# Varying a minibinder against a bacterial PIN domain protein

The binder covers a broad, mostly helical surface of its target, a bacterial PIN domain-containing protein. Acidic and basic side chains line the target's helices, with hydrophobic patches and several loops alongside. The binder, 89 residues long, meets this surface with three helices and their adjoining loops.

Target sequence: MKKTPRIPVVFFNASVILAGLSSAKGGSAKLLNFVRENRIKGIISDIILDEVERRAEKIGKTEEFAQKETLKIFKFILSPPSLEAVEKFSNIVSDQGDQHVLASAREAKSNYLVSLDKKHILSLKNKIRKFKICSPKELIEFLAEKAPLINP

Starting binder: NEEDDPFGEKKEQKLAEKIEHDVSADEDEEEFLAKQEKRFYRRAAARKRMVEETGDEPYAMFVSPEELQTFLAFIRFEYRPQMKALKAQ

Co-folded model of the target and the binder:
Amino acid sequence: MKKTPRIPVVFFNASVILAGLSSAKGGSAKLLNFVRENRIKGIISDIILDEVERRAEKIGKTEEFAQKETLKIFKFILSPPSLEAVEKFSNIVSDQGDQHVLASAREAKSNYLVSLDKKHILSLKNKIRKFKICSPKELIEFLAEKAPLINP
Amino acid sequence: NEEDDPFGEKKEQKLAEKIEHDVSADEDEEEFLAKQEKRFYRRAAARKRMVEETGDEPYAMFVSPEELQTFLAFIRFEYRPQMKALKAQ
């Protein structure tokens, strides 16, 4: 009988990945380490990966560096969501550019969606019940509350 | 002020605001989509190598004409509203 891991499934917005690649300090970098260590199951889409690549210069990195580091961290990468799936979120999200994030997080059957976007994603915490929308700090705190002691 | 925010979240949120949305106004739609198609195939090749090296398969790791068309259709869906906003000022 195969036991299913109880690792939380977390969908990552591009801003969290970029913030974690920009500095080894901080909550975003800590979450990227959690993915590397298989403490959470990190999921992104091809759209998120494209955004990380295109925006890498804004954190002083090349597209190639950002792509390679992101692929070392995230091995679960979804196809882009269908436009039909995205349009189902059009009544909830004011920014069309963020609808794909919600659609992909739903398709991944995520437990959490982690984002730094206060205006367009974090503001939706009370409007979305299928997964928990949180900041990196909030996710780290939630995981600390639920984690069994690993090392005593 | 790392001491006031041990996870550095305020600093990270300011960075996120700076890096959000980056459509260039100096490209027409065809040029933009051609660049995105190149990026798609480059990413697909890199992902294929990662699967071969690790033995782990991602949830939806297929590179096909249908996946490319889905990607390009989504990129058009994002591109056109942003370009209209830039041209309207």

All structures and effects on binding are computed rather than measured, reflecting a structure prediction model's assessment of the interface. Each trial mutates the parent, meaning the best design so far, and is compared with it.

## Trial 1: Arg39 to His

Arg39, in the binder's second helix, lies against target Arg54 and forms a salt bridge with target Glu63. With histidine here, predicted affinity is about the same, and the parent stays. His39 hydrogen bonds to Glu63, which may be an adequate substitute for the charge pair.

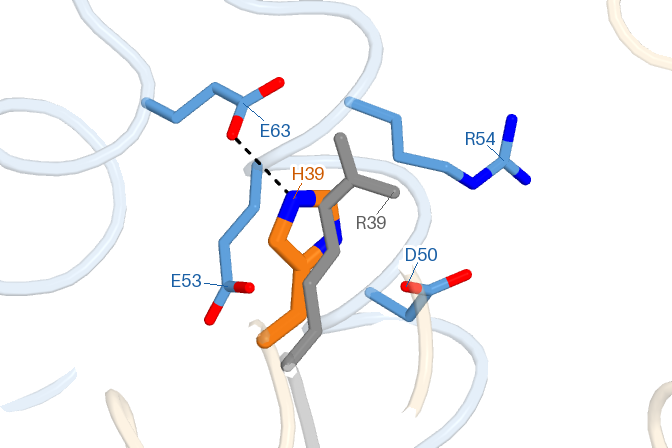
Arg39 to His, with the old side chain gray, the new one orange, and target Asp50, Glu53, Arg54 and Glu63 blue. Dashes in these pictures mark polar contacts in a single prediction; the text counts only contacts that most of the models share.

## Trial 2: Arg42 to His

One turn along, binder Arg42 also pairs with target Glu63. Its mutation to histidine is predicted to be harmless but brings no gain, so it is not kept. His42 loses the salt bridge and only grazes target Gln67, suggesting that this bridge is dispensable.

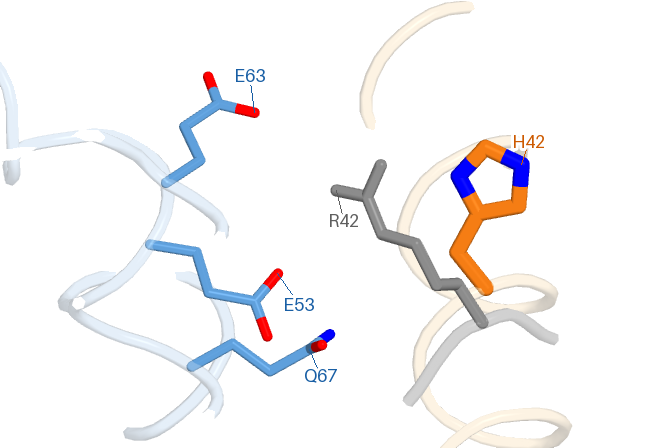
Arg42 to His, shown with target Glu53, Glu63 and Gln67.

## Trial 3: Leu15 to Ser and His21 to Trp

Leu15, in the binder's first helix, rests on target Ala19 and Ile59, while binder His21, in a loop, skims target Arg55 and Lys58. Mutating both leaves computed binding about level, and the parent stands. Ser15 makes no consistent contact, and Trp21 hardly reaches Lys58. Binder Ile19 picks up target Arg55 and Ile59, perhaps compensating for the missing leucine.

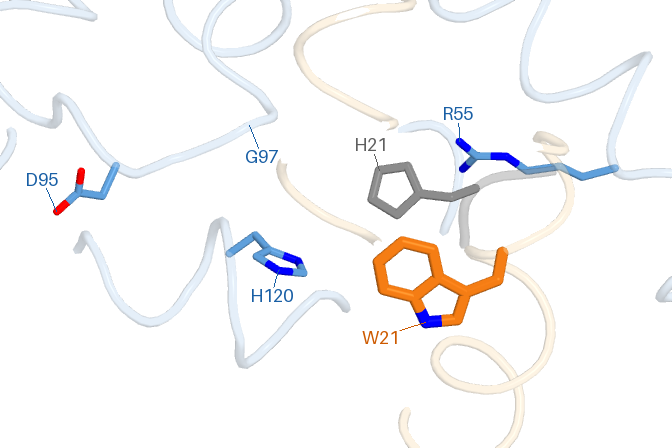
His21 to Trp, shown with target Arg55, Asp95, Gly97 and His120.

## Trial 4: Pro58 to Arg

Binder Pro58 sits in the loop after the second helix, in marginal contact with target Lys75. With arginine, predicted affinity is much higher, and this variant becomes the parent. Arg58 lies against target Lys75 and Phe76, while binder Glu20 and Glu78 gain hydrogen bonds to target His120 and His100, respectively. Proline restricts the backbone, so removing it may let the loop settle against the target.

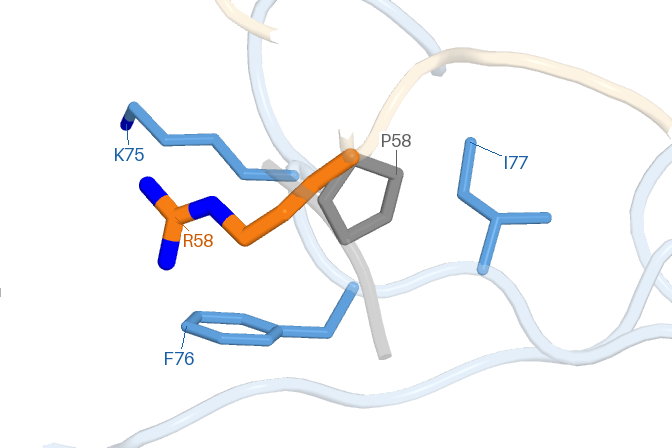
Pro58 to Arg, beside target Lys75, Phe76 and Ile77.

## Trial 5: Glu67 to Arg

Glu67, in the binder's third helix, hydrogen bonds to target Ser79. Reversing its charge is predicted to be harmful, and the mutation is dropped. Arg67 forms a salt bridge with target Asp46 and a hydrogen bond to the backbone of target Ile77, but binder Arg43 loses its own bridge to Asp46. The two arginines probably compete, so a new contact comes at the expense of an existing one.

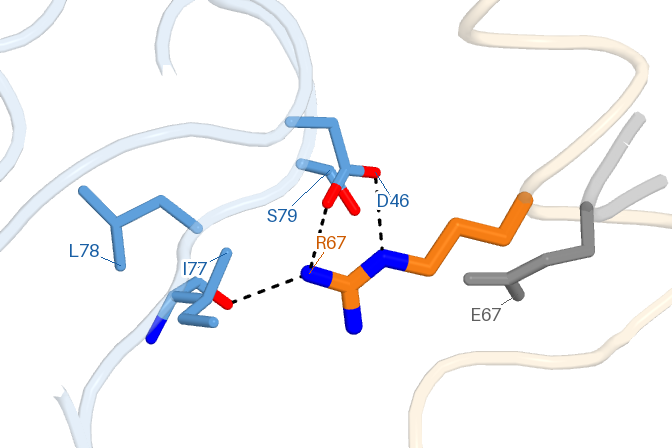
Glu67 to Arg near target Asp46, Ile77 and Ser79, with the old binder overlaid on the new pose.

## Trial 6: Phe74 to Tyr

Binder Phe74, in the third helix, nestles among target Ile47, Pro80, Pro81, Leu83, Val86 and His100. Tyrosine makes little difference to predicted affinity and is not retained. Its ring keeps those neighbors, and it adds hydrogen bonds to the backbone of target Pro81 and Ser82. These may only repay the cost of taking a hydroxyl group out of water.

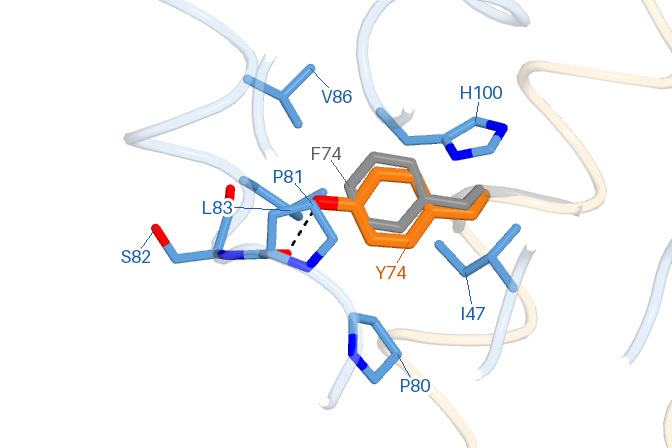
Phe74 to Tyr, among target Ile47, Pro81, Ser82, Val86 and His100.

## Trial 7: Arg58 to Val

The parent's Arg58 touches target Lys75 and Phe76. Computed binding holds steady with valine, and the parent keeps arginine. Val58 touches the same two residues despite being short and uncharged. The earlier gain therefore seems to come from loop packing or the removal of proline, with little need for positive charge.

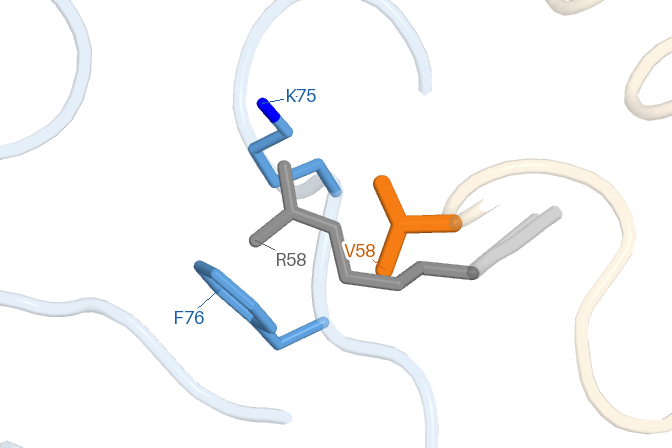
Arg58 to Val, beside target Lys75 and Phe76.

## Trial 8: Met50 to Gln and Phe74 to Tyr

Met50, in the binder's second helix, leans on target Leu71, and binder Phe74 occupies the largely hydrophobic pocket by target Ile47. When both are mutated, computed binding goes down, so the parent stays. Tyr74 keeps the pocket contacts, but Gln50 scarcely meets Leu71, and binder Arg43 loses its bridge to target Asp46. Because tyrosine alone is neutral in this parent, the likelier cause is placing a polar amide against leucine.

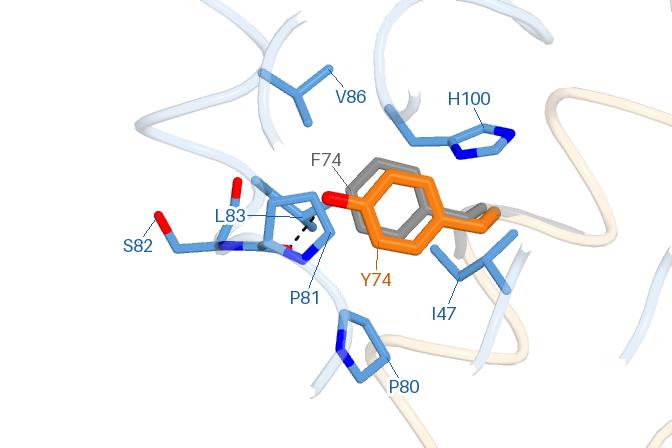
Phe74 to Tyr, shown with target Ile47, Pro80, Pro81, Leu83 and His100.

## Trial 9: Pro81 to Lys

The binder's own Pro81, in the third helix, just brushes target Asp95. Lysine raises predicted affinity, giving a new parent. Lys81 contacts target Asp95, Asp98 and His120, forming a salt bridge with Asp98. A polar side chain that reaches this acidic patch plausibly helps, as may relieving the helix of a proline.

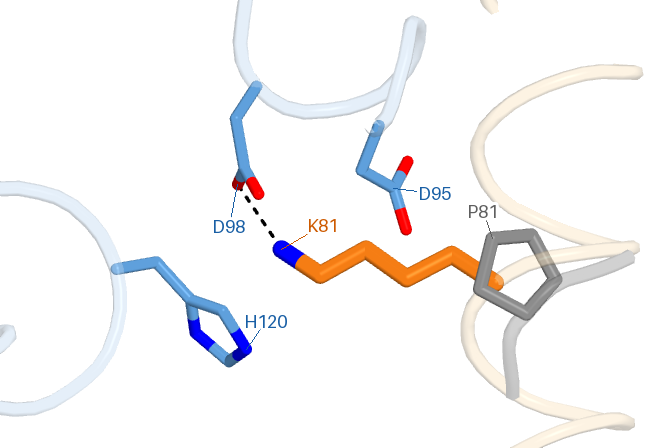
Binder Pro81 to Lys, near target Asp95, Asp98 and His120.

## Trial 10: Lys81 to His

Histidine now replaces binder Lys81, the partner of target Asp98. Predicted affinity hardly moves, and lysine is carried forward. His81 gives up the salt bridge but hydrogen bonds to target Asp95, so the patch appears to accept more than one kind of polar partner.

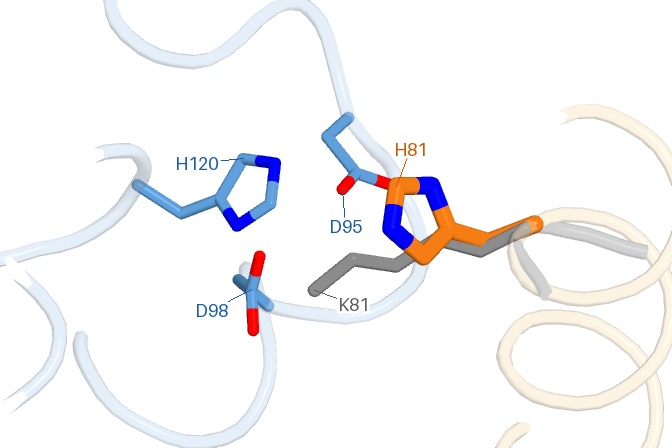
Lys81 to His, near target Asp95, Asp98 and His120.

## Trial 11: Phe62 to Lys and Phe74 to His

Binder Phe62, in a loop, makes glancing contact with target Ser79, while binder Phe74 fills the pocket by target Ile47 and Val86. Together the mutations are predicted to be helpful, and both enter the parent.

Lys62 remains at the fringe of the interface. His74 touches target Ile47, Pro81, Val86 and His100 and hydrogen bonds to the backbone of that proline, while binder Thr70 and Phe71 gain contact with target Pro80. The smaller ring may let the helix sit closer, but neither mutation is tested alone, so neither can take the credit.

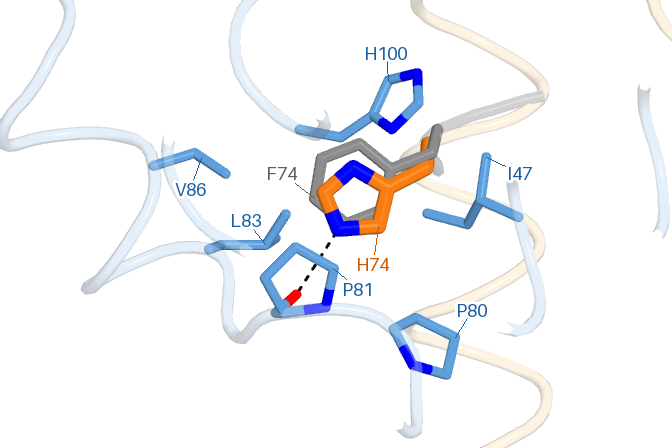
Phe74 to His, among target Ile47, Pro80, Pro81, Val86 and His100.

## Trial 12: Ser24 to Asp

Binder Ser24 lies in a loop with no lasting contact to the target. Computed binding is essentially unchanged with aspartate, and the parent stands. Asp24 also finds no partner, which probably explains why the added charge matters so little.

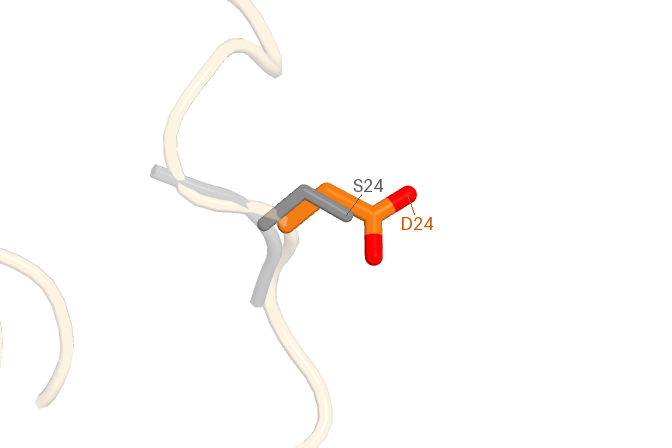
Ser24 to Asp, with no target residue close enough to draw.

## Trial 13: Glu9 to Asp

Glu9, in the binder's first helix, hydrogen bonds to target Ser135 and the backbone of target Lys137. Shortening it to aspartate is predicted to be harmless, though the parent keeps glutamate. Asp9 makes both bonds, so either length apparently puts the carboxylate within reach.

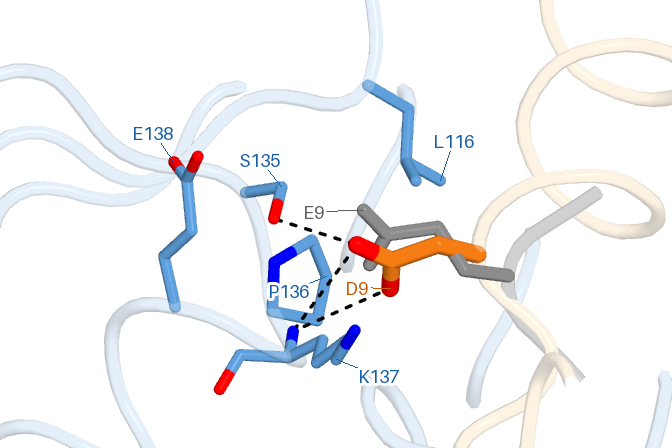
Glu9 to Asp, beside target Leu116, Ser135, Pro136 and Lys137.

## Trial 14: Ala73 to Leu

Binder Ala73, in the third helix, touches target Leu83. Leucine gives similar predicted affinity and is not adopted. Leu73 still meets only Leu83, suggesting that its extra bulk finds little more surface to cover.

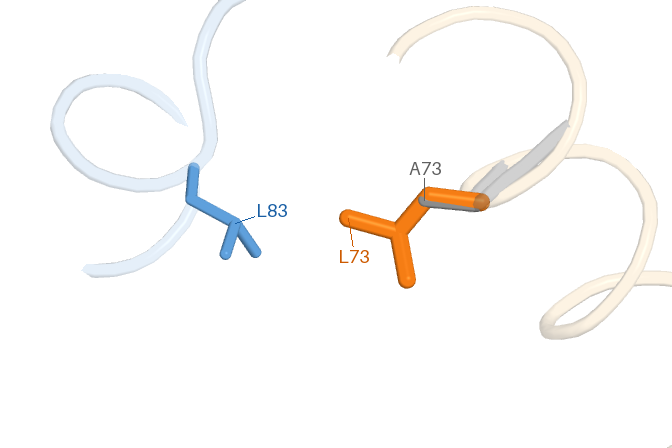
Ala73 to Leu, beside target Leu83.

## Trial 15: Glu67 to His and Phe77 to Arg

In the binder's third helix, Glu67 hydrogen bonds to target Ser79, and Phe77 rests on target Leu83 and Gln96. The double mutation leaves computed binding much as it was, and the parent stays. His67 loses the hydrogen bond, while Arg77 keeps Gln96 and pairs with target Glu87. The effects may cancel, or both may be small.

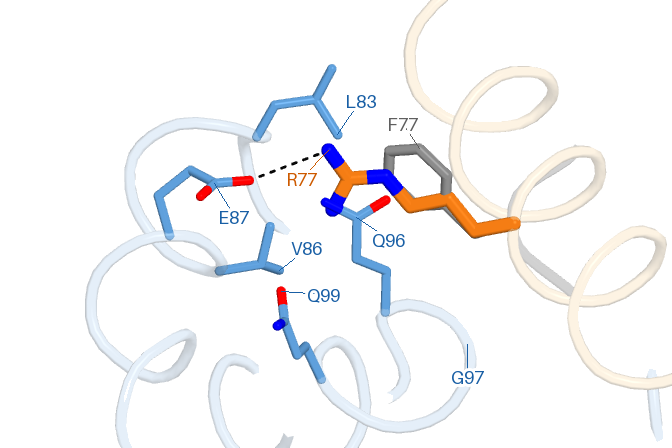
Phe77 to Arg, near target Leu83, Val86, Glu87 and Gln96.

## Trial 16: Gln13 to Ala and Asp22 to Asn

Binder Gln13, in the first helix, lies against target Leu116 and Lys118, and binder Asp22, in a loop, forms salt bridges with target Arg54 and Arg55. Predicted affinity is lower with both mutated, and the variant is set aside. Ala13 loses nearly all contact, and Asn22 trades the bridges for a hydrogen bond to Arg54. Lost packing, lost charge or both could be responsible.

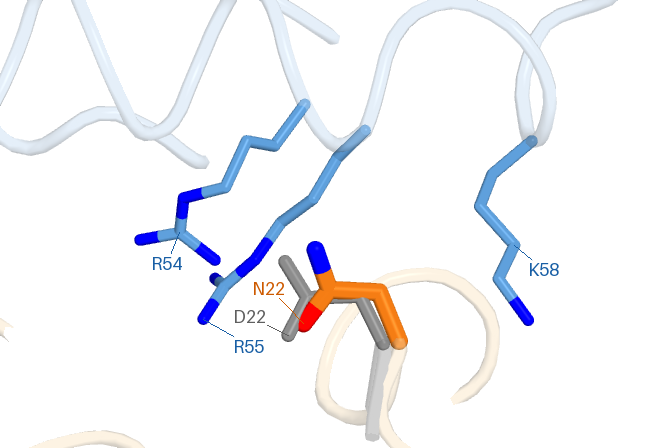
Asp22 to Asn, beside target Arg54, Arg55 and Lys58.

## Trial 17: Glu67 to Gln and Ala73 to Val

Binder Glu67 and Ala73 contact target Ser79 and Leu83, respectively. This pair of mutations has no appreciable effect on computed binding and is not kept. Gln67 preserves the hydrogen bond and Val73 the packing, suggesting that position 67 does not need a negative charge.

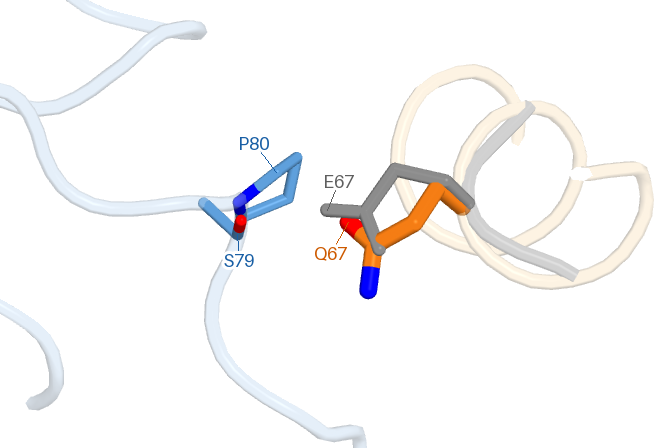
Glu67 to Gln, beside target Ser79 and Pro80.

## Trial 18: Arg43 to Pro

Arg43, in the binder's second helix, forms salt bridges with target Asp46, Asp50 and Glu53. With proline, computed binding goes down sharply, and the parent is retained. Pro43 touches only target Leu71, and binder Arg42 and Arg47 lose their salt bridges too. Proline removes the charge facing this acidic cluster and, lacking a backbone amide hydrogen, probably distorts the helix as well.

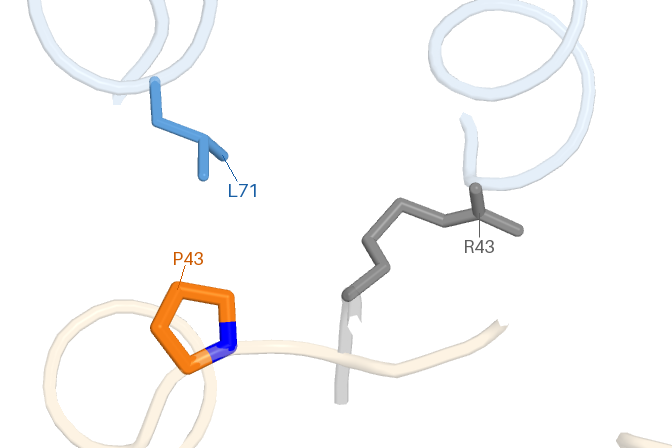
Arg43 to Pro near target Leu71, with the old binder overlaid on the new pose.

## What this target wants from a binder

The best design is that of trial 11, carrying Pro58 to Arg, Phe62 to Lys, Phe74 to His and Pro81 to Lys. Its predicted affinity is much higher than the starting binder's, and its interface is modelled with confidence.

Final binder: NEEDDPFGEKKEQKLAEKIEHDVSADEDEEEFLAKQEKRFYRRAAARKRMVEETGDERYAMKVSPEELQTFLAHIRFEYRKQMKALKAQ

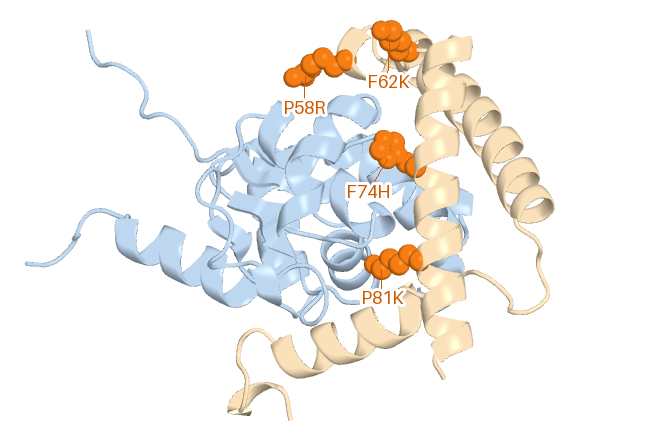
The final complex, with the target pale blue, the binder pale orange and side chains that differ from the start as orange spheres.

The predictions favor arginine at binder position 43, on an intact helix facing target Asp46, Asp50 and Glu53. At binder position 58 they favor a residue that lies against target Lys75 and Phe76, whether arginine or valine, and at 81 a lysine or histidine reaching the acidic patch around target Asp95. Binder position 74 accommodates each aromatic ring tried, with histidine favored in combination with Lys62.

Less certainly, paired mutations support a hydrophobic residue at binder position 50 and keeping Gln13 and the acidic Asp22 together. Binder positions 9, 24, 39, 42 and 73 tolerate the substitutions tried. The predictions argue against proline at 43, 58 or 81, and against arginine at 67, where it may draw target Asp46 away from binder Arg43.